Binding the YopX domain of a Pontibacter protein

A tryptophan stands in a loop of the target, a YopX domain-containing protein from Pontibacter, between a strand rich in acidic side chains and a stretch of loop bearing a leucine. An 86-residue minibinder is mutated against this site, and each round is compared with the best design so far, called the working design. The structures and all effects on binding come from computation, not experiment.

Target sequence: MEKKKYICRWGDWDERALNTYDDREKEVTQDYFTDQNGYDEEDINAIDMLEVGEQYDVGSGNQIVERIK

Starting binder sequence: HNAAALTEDGRPARFNLEGERMTVRGHTVIINRFGPLYRGRSVIHNVELELDGKKYALPLPLGGVTTDEEALEAFRRKLEEVLAAQ

Computed backbone of the complex, before any changes:
């Protein structure tokens, strides 16, 4: 149980609406979040700091990352 | 401002609402996830729900909320507002 696990979901976030995410979702471990995969240092640090059950809105607002373990 | 509910330590509050079932404006609603969402340097709560079997997410301001009951009421009111605007 050493590795953190995350779910990535894609879709827009609007506080005034019921949002849907597209059907693309991906369960990953922490090593997925690299510069080569499109995550800057701010994103990587924010994702590293998540507790289980917390979510982070990645830069553009078109993705959220949730820590699940 | 859209603010998360915070503990005395300034951490985002947690609410034990996953699995709650209710009827809102005639729709069947199940809360699947209820937790903090960080956005830049701010935080809000995000609710993942099923509405009549379809999955949605609803950002939820909870500033000043401290109990599960208050959080559930805030969710119900926000969902009613959003559904009424359709």
């Amino acid at each position: 149980m050493e590795k953190k696990k995350y779910i990535c979901r894609w879709g827009d976030w609007d506080e005034r609406a019921l949002n849907t995410y597209d059907d693309r979702e991906k369960e990953v471990t922490q090593d997925y979040f690299t510069d080569q995969n499109g995550y800057d240092e701010e994103d990587i640090n924010a994702i590293d700091m998540l507790e289980v059950g917390e979510q982070y809105d990645v830069g553009s607002g078109n993705q959220i990352v949730e820590r699940i373990k | 401002h859209n603010a998360a509910a915070l503990t005395e330590d300034g951490r985002p509050a947690r609410f034990n609402l996953e699995g709650e079932r209710m009827t809102v404006r005639g729709h069947t609603v199940i809360i699947n996830r209820f937790g903090p969402l960080y956005r830049g340097r701010s935080v809000i709560h995000n609710v993942e729900l099923e509405l009549d079997g379809k999955k949605y997410a609803l950002p939820l301001p909870l500033g000043g909320v401290t109990t599960d009951e208050e959080a559930l009421e805030a969710f119900r009111r926000k969902l009613e507002e959003v559904l009424a605007a359709q």

At the outset, the binder's second strand pairs with the backbone of target Gln55 and Asp57, and its fourth strand with that of target Asn19. Binder Leu37, Arg39, Ile44 and Pro59 surround the tryptophan, Trp13, while the binder's helix leans on target Ala17 and Leu18.

Swapped into the binder's helix, the mutation of leucine 79 to tyrosine is predicted to leave binding about the same. The ring rests on target Leu18 as the leucine does, finding no new partner. Leucine stays.

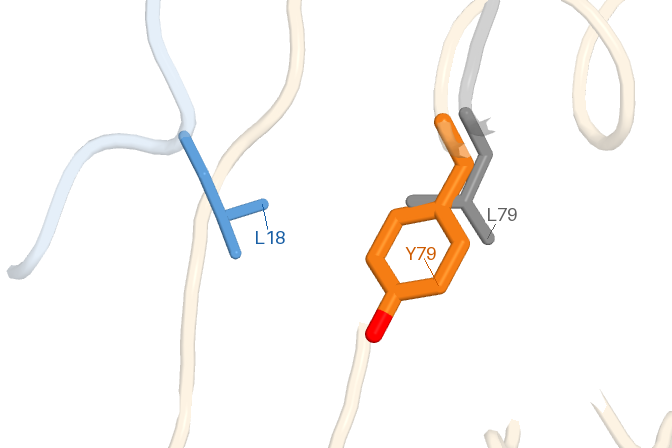
Leucine 79 to tyrosine beside target Leu18, with the old side chain gray, the new one orange and target residues blue, as in all the close-ups. In every panel, a dashed line is a polar contact in that particular model; only those that persist from model to model count as bonds in the text.

For valine 82 to glutamate, a turn along the helix, predicted affinity is similar to that of the working design. Both residues lie against target Ala17 and Leu18. The acid forms no salt bridge, and the mutation is not kept.

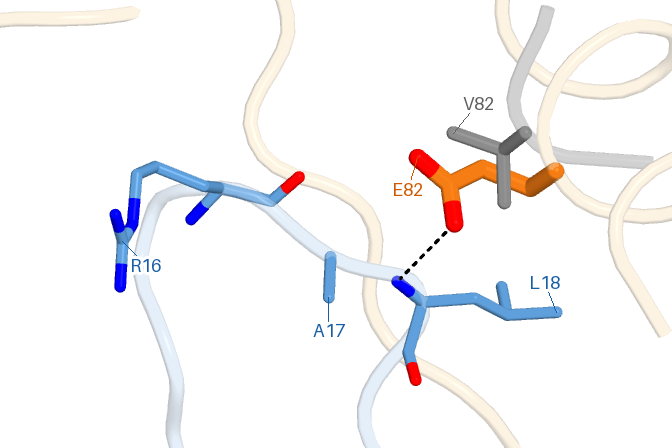
Valine 82 to glutamate near target Arg16, Ala17 and Leu18.

The alanine 57 to phenylalanine variant far outperforms the working design in modelled binding. On the fourth strand, the alanine hydrogen-bonds through its backbone to target Asn19 and touches target Tyr21. Phenylalanine keeps these contacts and also reaches target Arg9. A ring can lie against both an aromatic neighbour and an arginine's flat, charged end, which probably outweighs the loss of binder Glu48's salt bridge to Arg9 and binder Asn2's hydrogen bond to target Glu15. Phe57 is carried forward.

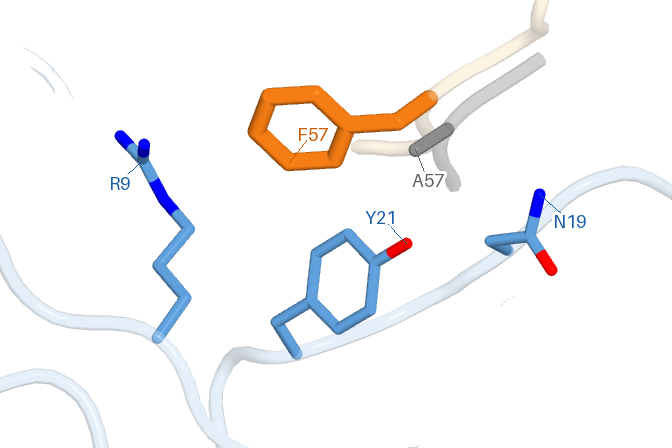
Alanine 57 to phenylalanine among target Arg9, Asn19 and Tyr21.

Changing threonine 28 to aspartate, on the second strand, is predicted to impair binding. Neither residue makes steady contact with the target, and binder Glu48 even regains its salt bridge, so the contacts do not explain the loss. Aspartate's poor fit to strands may contribute. Threonine remains.

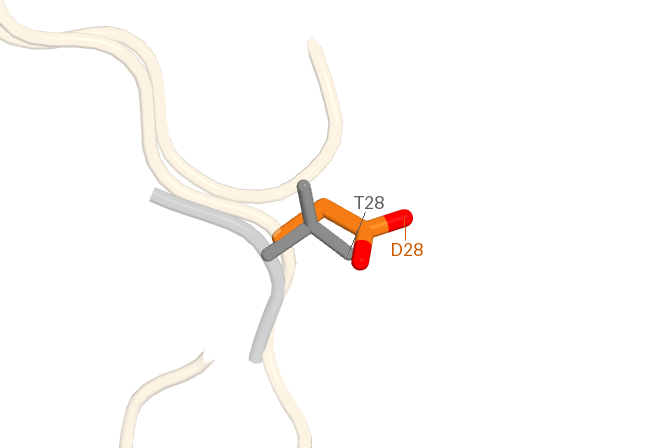
Threonine 28 to aspartate, with no target residue close enough to draw.

With arginine 33 to leucine, on the same strand, predicted affinity is far lower. The arginine lies against target Glu66 and forms a salt bridge with it. Leucine cannot pair with that charge, and the variant has no reliably modelled position on the target. The charge pair may help anchor the binder, and arginine is retained.

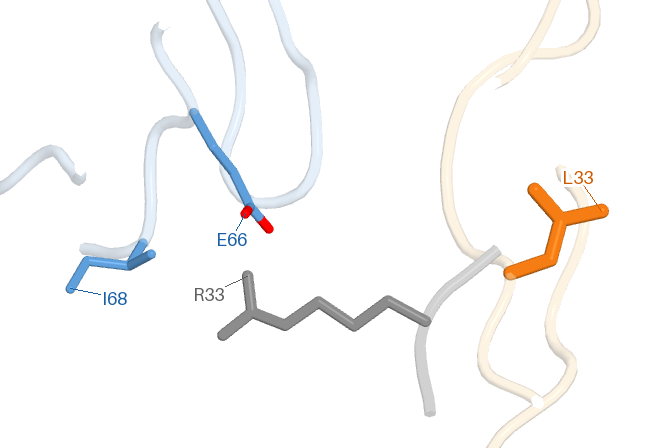
Arginine 33 to leucine near target Glu66 and Ile68, with the variant laid onto the earlier design's pose.

The valine 82 to isoleucine variant parallels the working design in computed binding. Valine here touches target Arg16, Ala17 and Leu18, and isoleucine only the first two. Taken with the glutamate result, this suggests a tolerant spot at the rim of the interface. Valine stays.

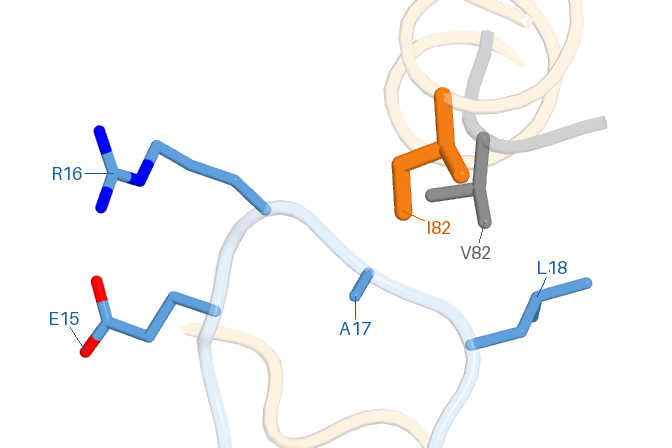
Valine 82 to isoleucine beside target Glu15, Arg16, Ala17 and Leu18.

Substituted into the second strand, arginine 39 to lysine weakens predicted binding. Both side chains are positive and both rest on target Trp13 and Asp57, so the contacts alone give no reason. Arginine's broad guanidinium group may suit an indole and a carboxylate better than lysine's compact amine does. Arginine is kept.

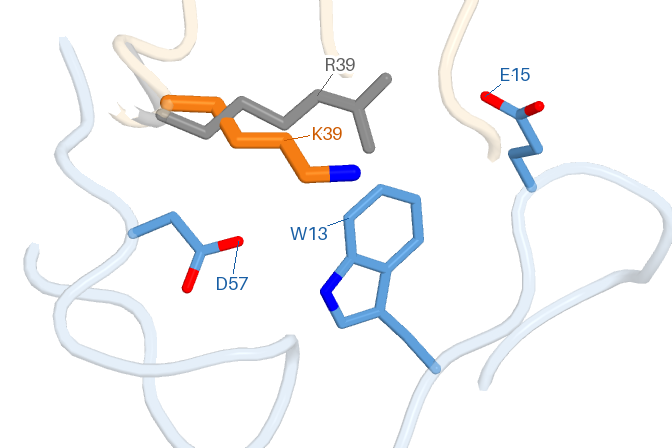
Arginine 39 to lysine among target Trp13, Glu15 and Asp57.

For the neighbouring mutation, tyrosine 38 to arginine, predicted affinity is lower. The tyrosine covers target Leu50 and Glu54 and hydrogen-bonds to the latter. Arginine preserves the backbone pairing, forms a salt bridge with Glu54 and touches target Tyr56, but leaves Leu50. The new charge pair apparently cannot replace a ring on that hydrophobic surface, and tyrosine remains.

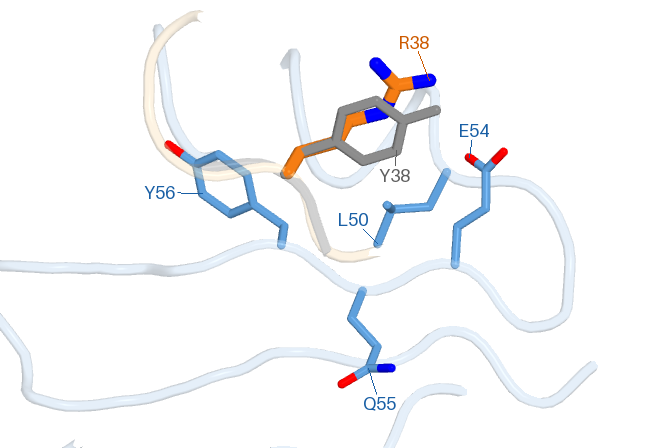
Tyrosine 38 to arginine with target Leu50, Glu54, Gln55 and Tyr56.

The leucine 79 to tryptophan variant underperforms the working design in modelled binding. The indole still meets target Leu18, but binder Lys78 loses its hydrogen bond to the backbone of target Glu15, and binder Val82 loses touch with target Ala17. Despite some new contacts elsewhere, so large a ring may unsettle the helix. It is set aside.

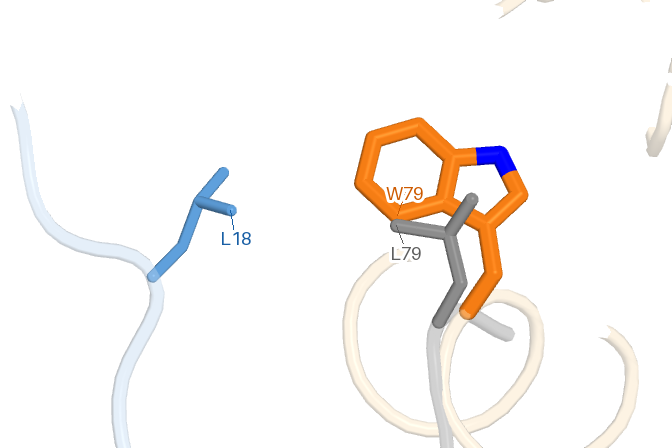
Leucine 79 to tryptophan against target Leu18.

At the same position, leucine 79 to histidine is predicted to impair binding. Contact with target Leu18 persists, though a small polar ring is probably a poorer partner for it. Since tyrosine is tolerated in the starting design, the position seems to accept a ring with enough hydrophobic surface and not too much bulk. Leucine is retained.

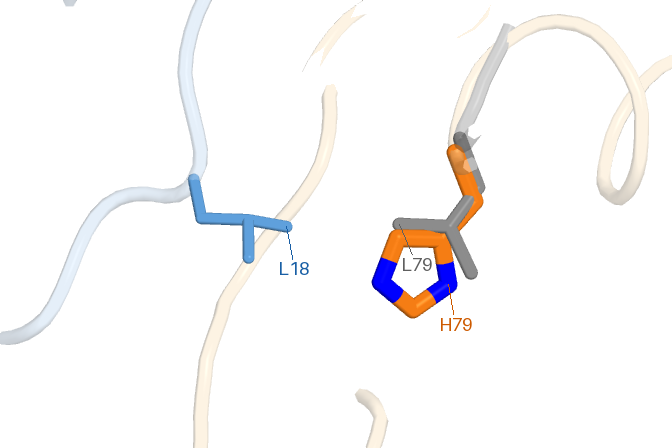
Leucine 79 to histidine against target Leu18.

With tyrosine 56 to phenylalanine, on the binder's fourth strand, predicted affinity is lower. Either ring sits on target Leu18 and Thr20. The hydroxyl has no evident hydrogen bond to the target, so the contacts leave its value unexplained. Tyrosine stays.

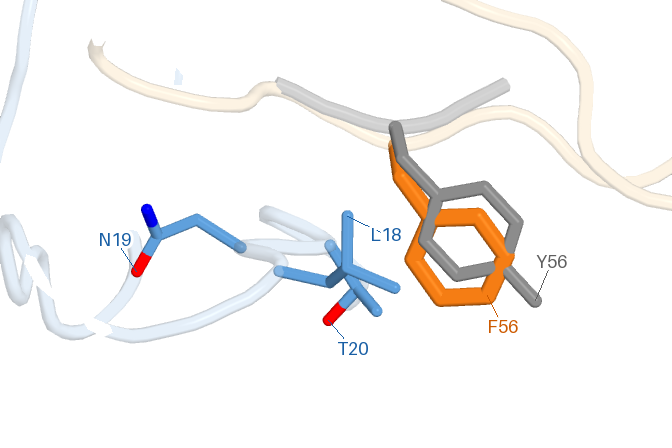
Tyrosine 56 to phenylalanine beside target Leu18, Asn19 and Thr20.

The asparagine 46 to histidine variant falls far below the working design in computed binding. From the third strand, asparagine makes two kinds of hydrogen bond with target Gln55, one involving backbone. Histidine presses against Gln55 and target Ile64 but makes neither bond. The site appears to need the small amide's precise geometry, and asparagine is kept.

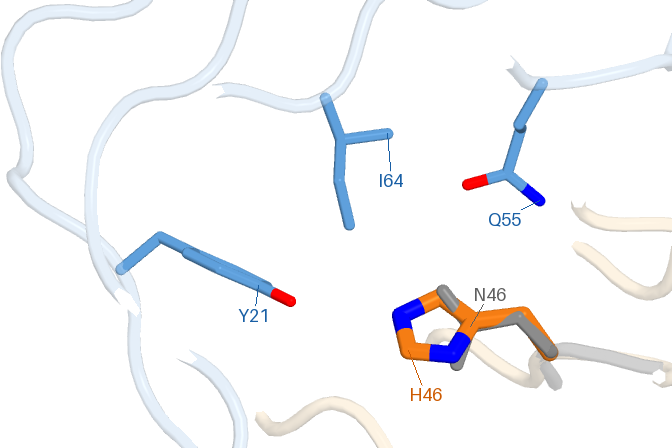
Asparagine 46 to histidine among target Tyr21, Gln55 and Ile64.

Placed in a binder loop, arginine 11 to methionine does not alter predicted binding. The arginine only grazes target Glu51 and Glu54 at this stage, and methionine has no lasting contact. An exposed, loosely engaged charge seems to contribute little. The working design is unchanged.

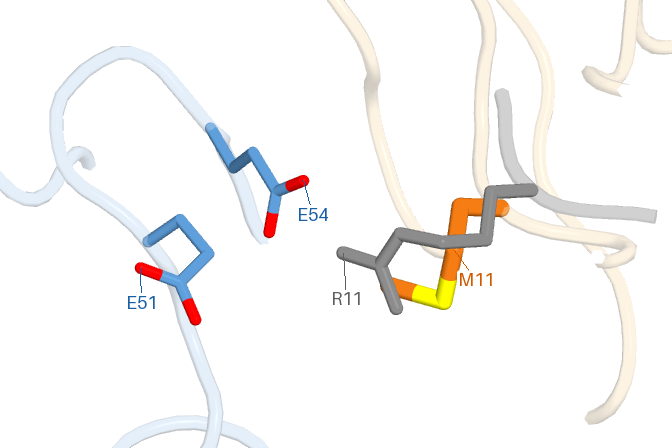
Arginine 11 to methionine near target Glu51 and Glu54.

For glycine 35 to leucine, on the second strand, predicted affinity is higher. Glycine scarcely reaches target Gly53 and Gln55, whereas leucine lies against Gln55. It plausibly covers bare surface and steadies the strand just before its backbone pairing. Binder Leu37 gives up contact with target Ile64, and binder Arg33 no longer nestles against target Glu66, although their salt bridge survives. Leu35 joins Phe57 in the working design.

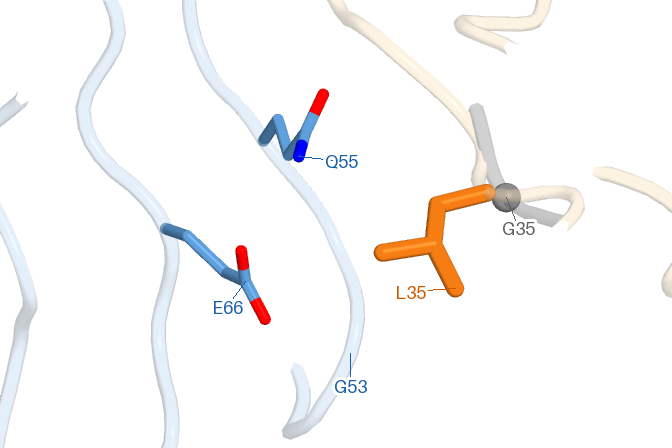
Glycine 35 to leucine near target Gly53, Gln55 and Glu66.

The leucine 51 to isoleucine variant matches the working design in modelled binding. On the third strand, a glancing contact with target Leu18 becomes a firmer one, and binder Val82 also meets Leu18. That residue already has several partners, so more may add little. Leucine remains.

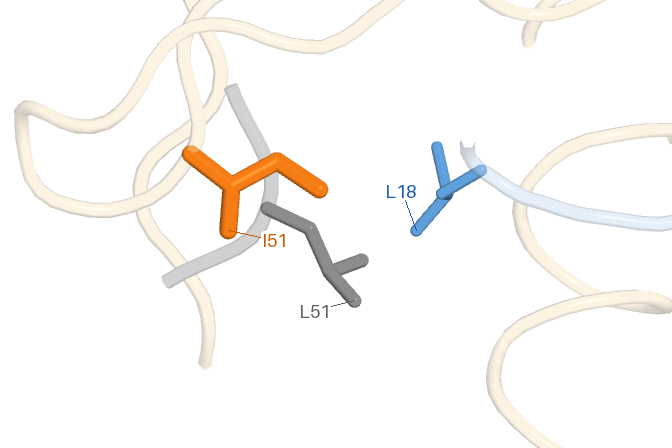
Leucine 51 to isoleucine beside target Leu18.

Introduced on the fourth strand, lysine 55 to arginine leaves predicted binding much as it is. Lysine just brushes target Thr20. Arginine forms a salt bridge with target Glu25 but also approaches the positive target Arg9, and the attraction and repulsion may cancel. Lysine stays.

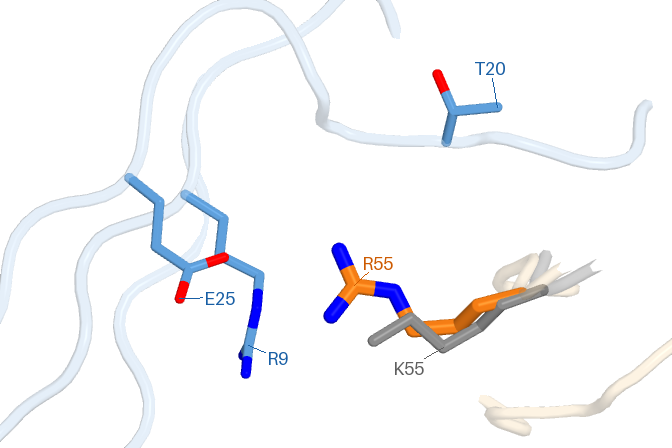
Lysine 55 to arginine among target Arg9, Thr20 and Glu25.

With leucine 58 to valine, further along that strand, predicted affinity is similar. Both touch target Leu18. Binder Leu49 and Leu79 lose contact with Leu18, while binder Val82 gains it and binder Phe57 settles against target Asn19. The cluster seems able to rearrange around a smaller member, and the mutation is not adopted.

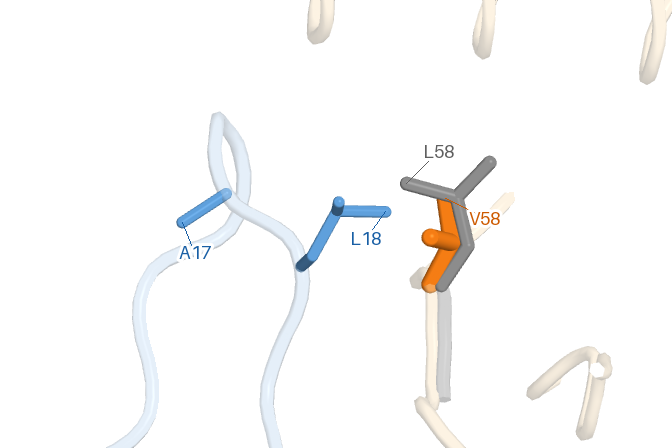
Leucine 58 to valine near target Ala17 and Leu18.

The tyrosine 38 to phenylalanine variant parallels the working design in computed binding. Phenylalanine drops a contact with target Tyr56 but keeps the backbone pairing and still covers target Leu50 and Glu54. Set beside the arginine result, this suggests that the ring matters and the hydroxyl is dispensable. Tyrosine is retained.

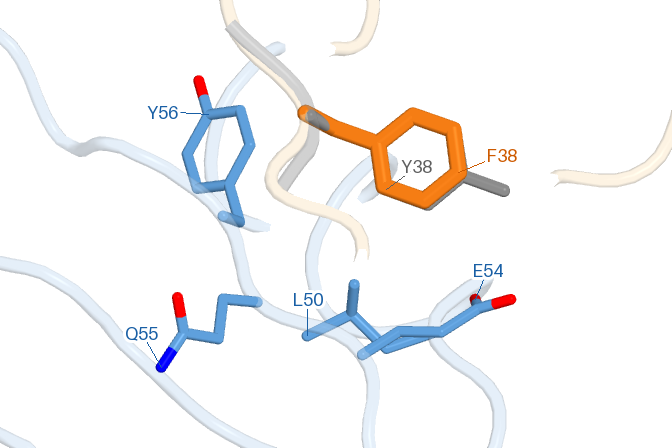
Tyrosine 38 to phenylalanine with target Leu50, Glu54, Gln55 and Tyr56.

Swapped into a binder loop, arginine 14 to glutamine has no clear effect on predicted binding. Arginine hydrogen-bonds to the backbone of target Val52, while the shorter glutamine finds no steady partner. This peripheral bond appears to count for little, and arginine stays.

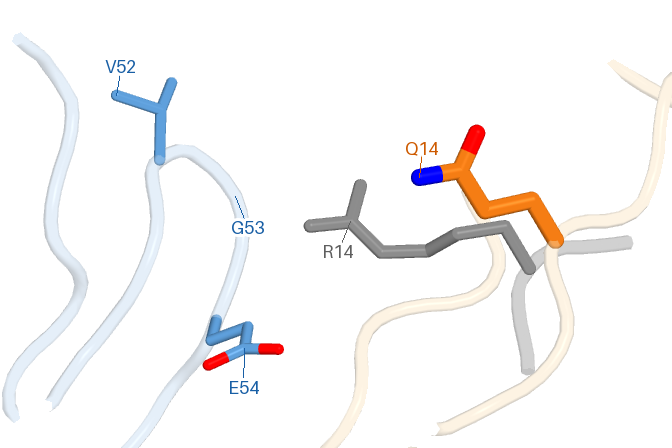
Arginine 14 to glutamine near target Val52, Gly53 and Glu54.

The best design overall carries alanine 57 to phenylalanine and glycine 35 to leucine. Its interface is modelled with confidence, and its predicted binding is far better than that of the starting design.

Final binder sequence: HNAAALTEDGRPARFNLEGERMTVRGHTVIINRFLPLYRGRSVIHNVELELDGKKYFLPLPLGGVTTDEEALEAFRRKLEEVLAAQ

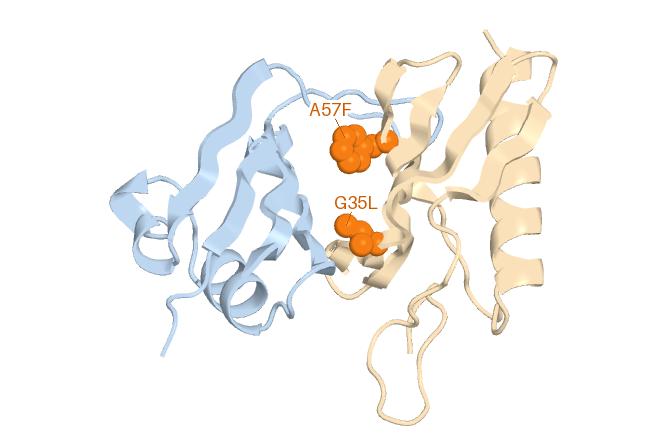
The final complex, with the target pale blue, the binder pale orange and the side chains that differ from the start as orange spheres.

Against this target, the predictions favor a binder that pairs its backbone with target Gln55, Asp57 and Asn19 and covers the adjoining surface. That calls for an aromatic ring at binder position 57 against target Arg9 and Tyr21, a leucine at 35 on target Gln55, and either tyrosine or phenylalanine at 38 over target Leu50. Around target Leu18, they favor tyrosine at binder position 56 and a moderately sized hydrophobic residue such as leucine at 79. The key polar residues are binder Asn46 for target Gln55, binder Arg33 for target Glu66, and binder Arg39 for target Trp13 and Asp57.

The predictions disfavor replacing these three, even with lysine at 39, as well as arginine at 38, phenylalanine at 56, tryptophan or histidine at 79, and aspartate at 28. Binder positions 11, 14, 51, 55, 58 and 82 tolerate the substitutions tried, and an added salt bridge alone is no assurance of better predicted binding.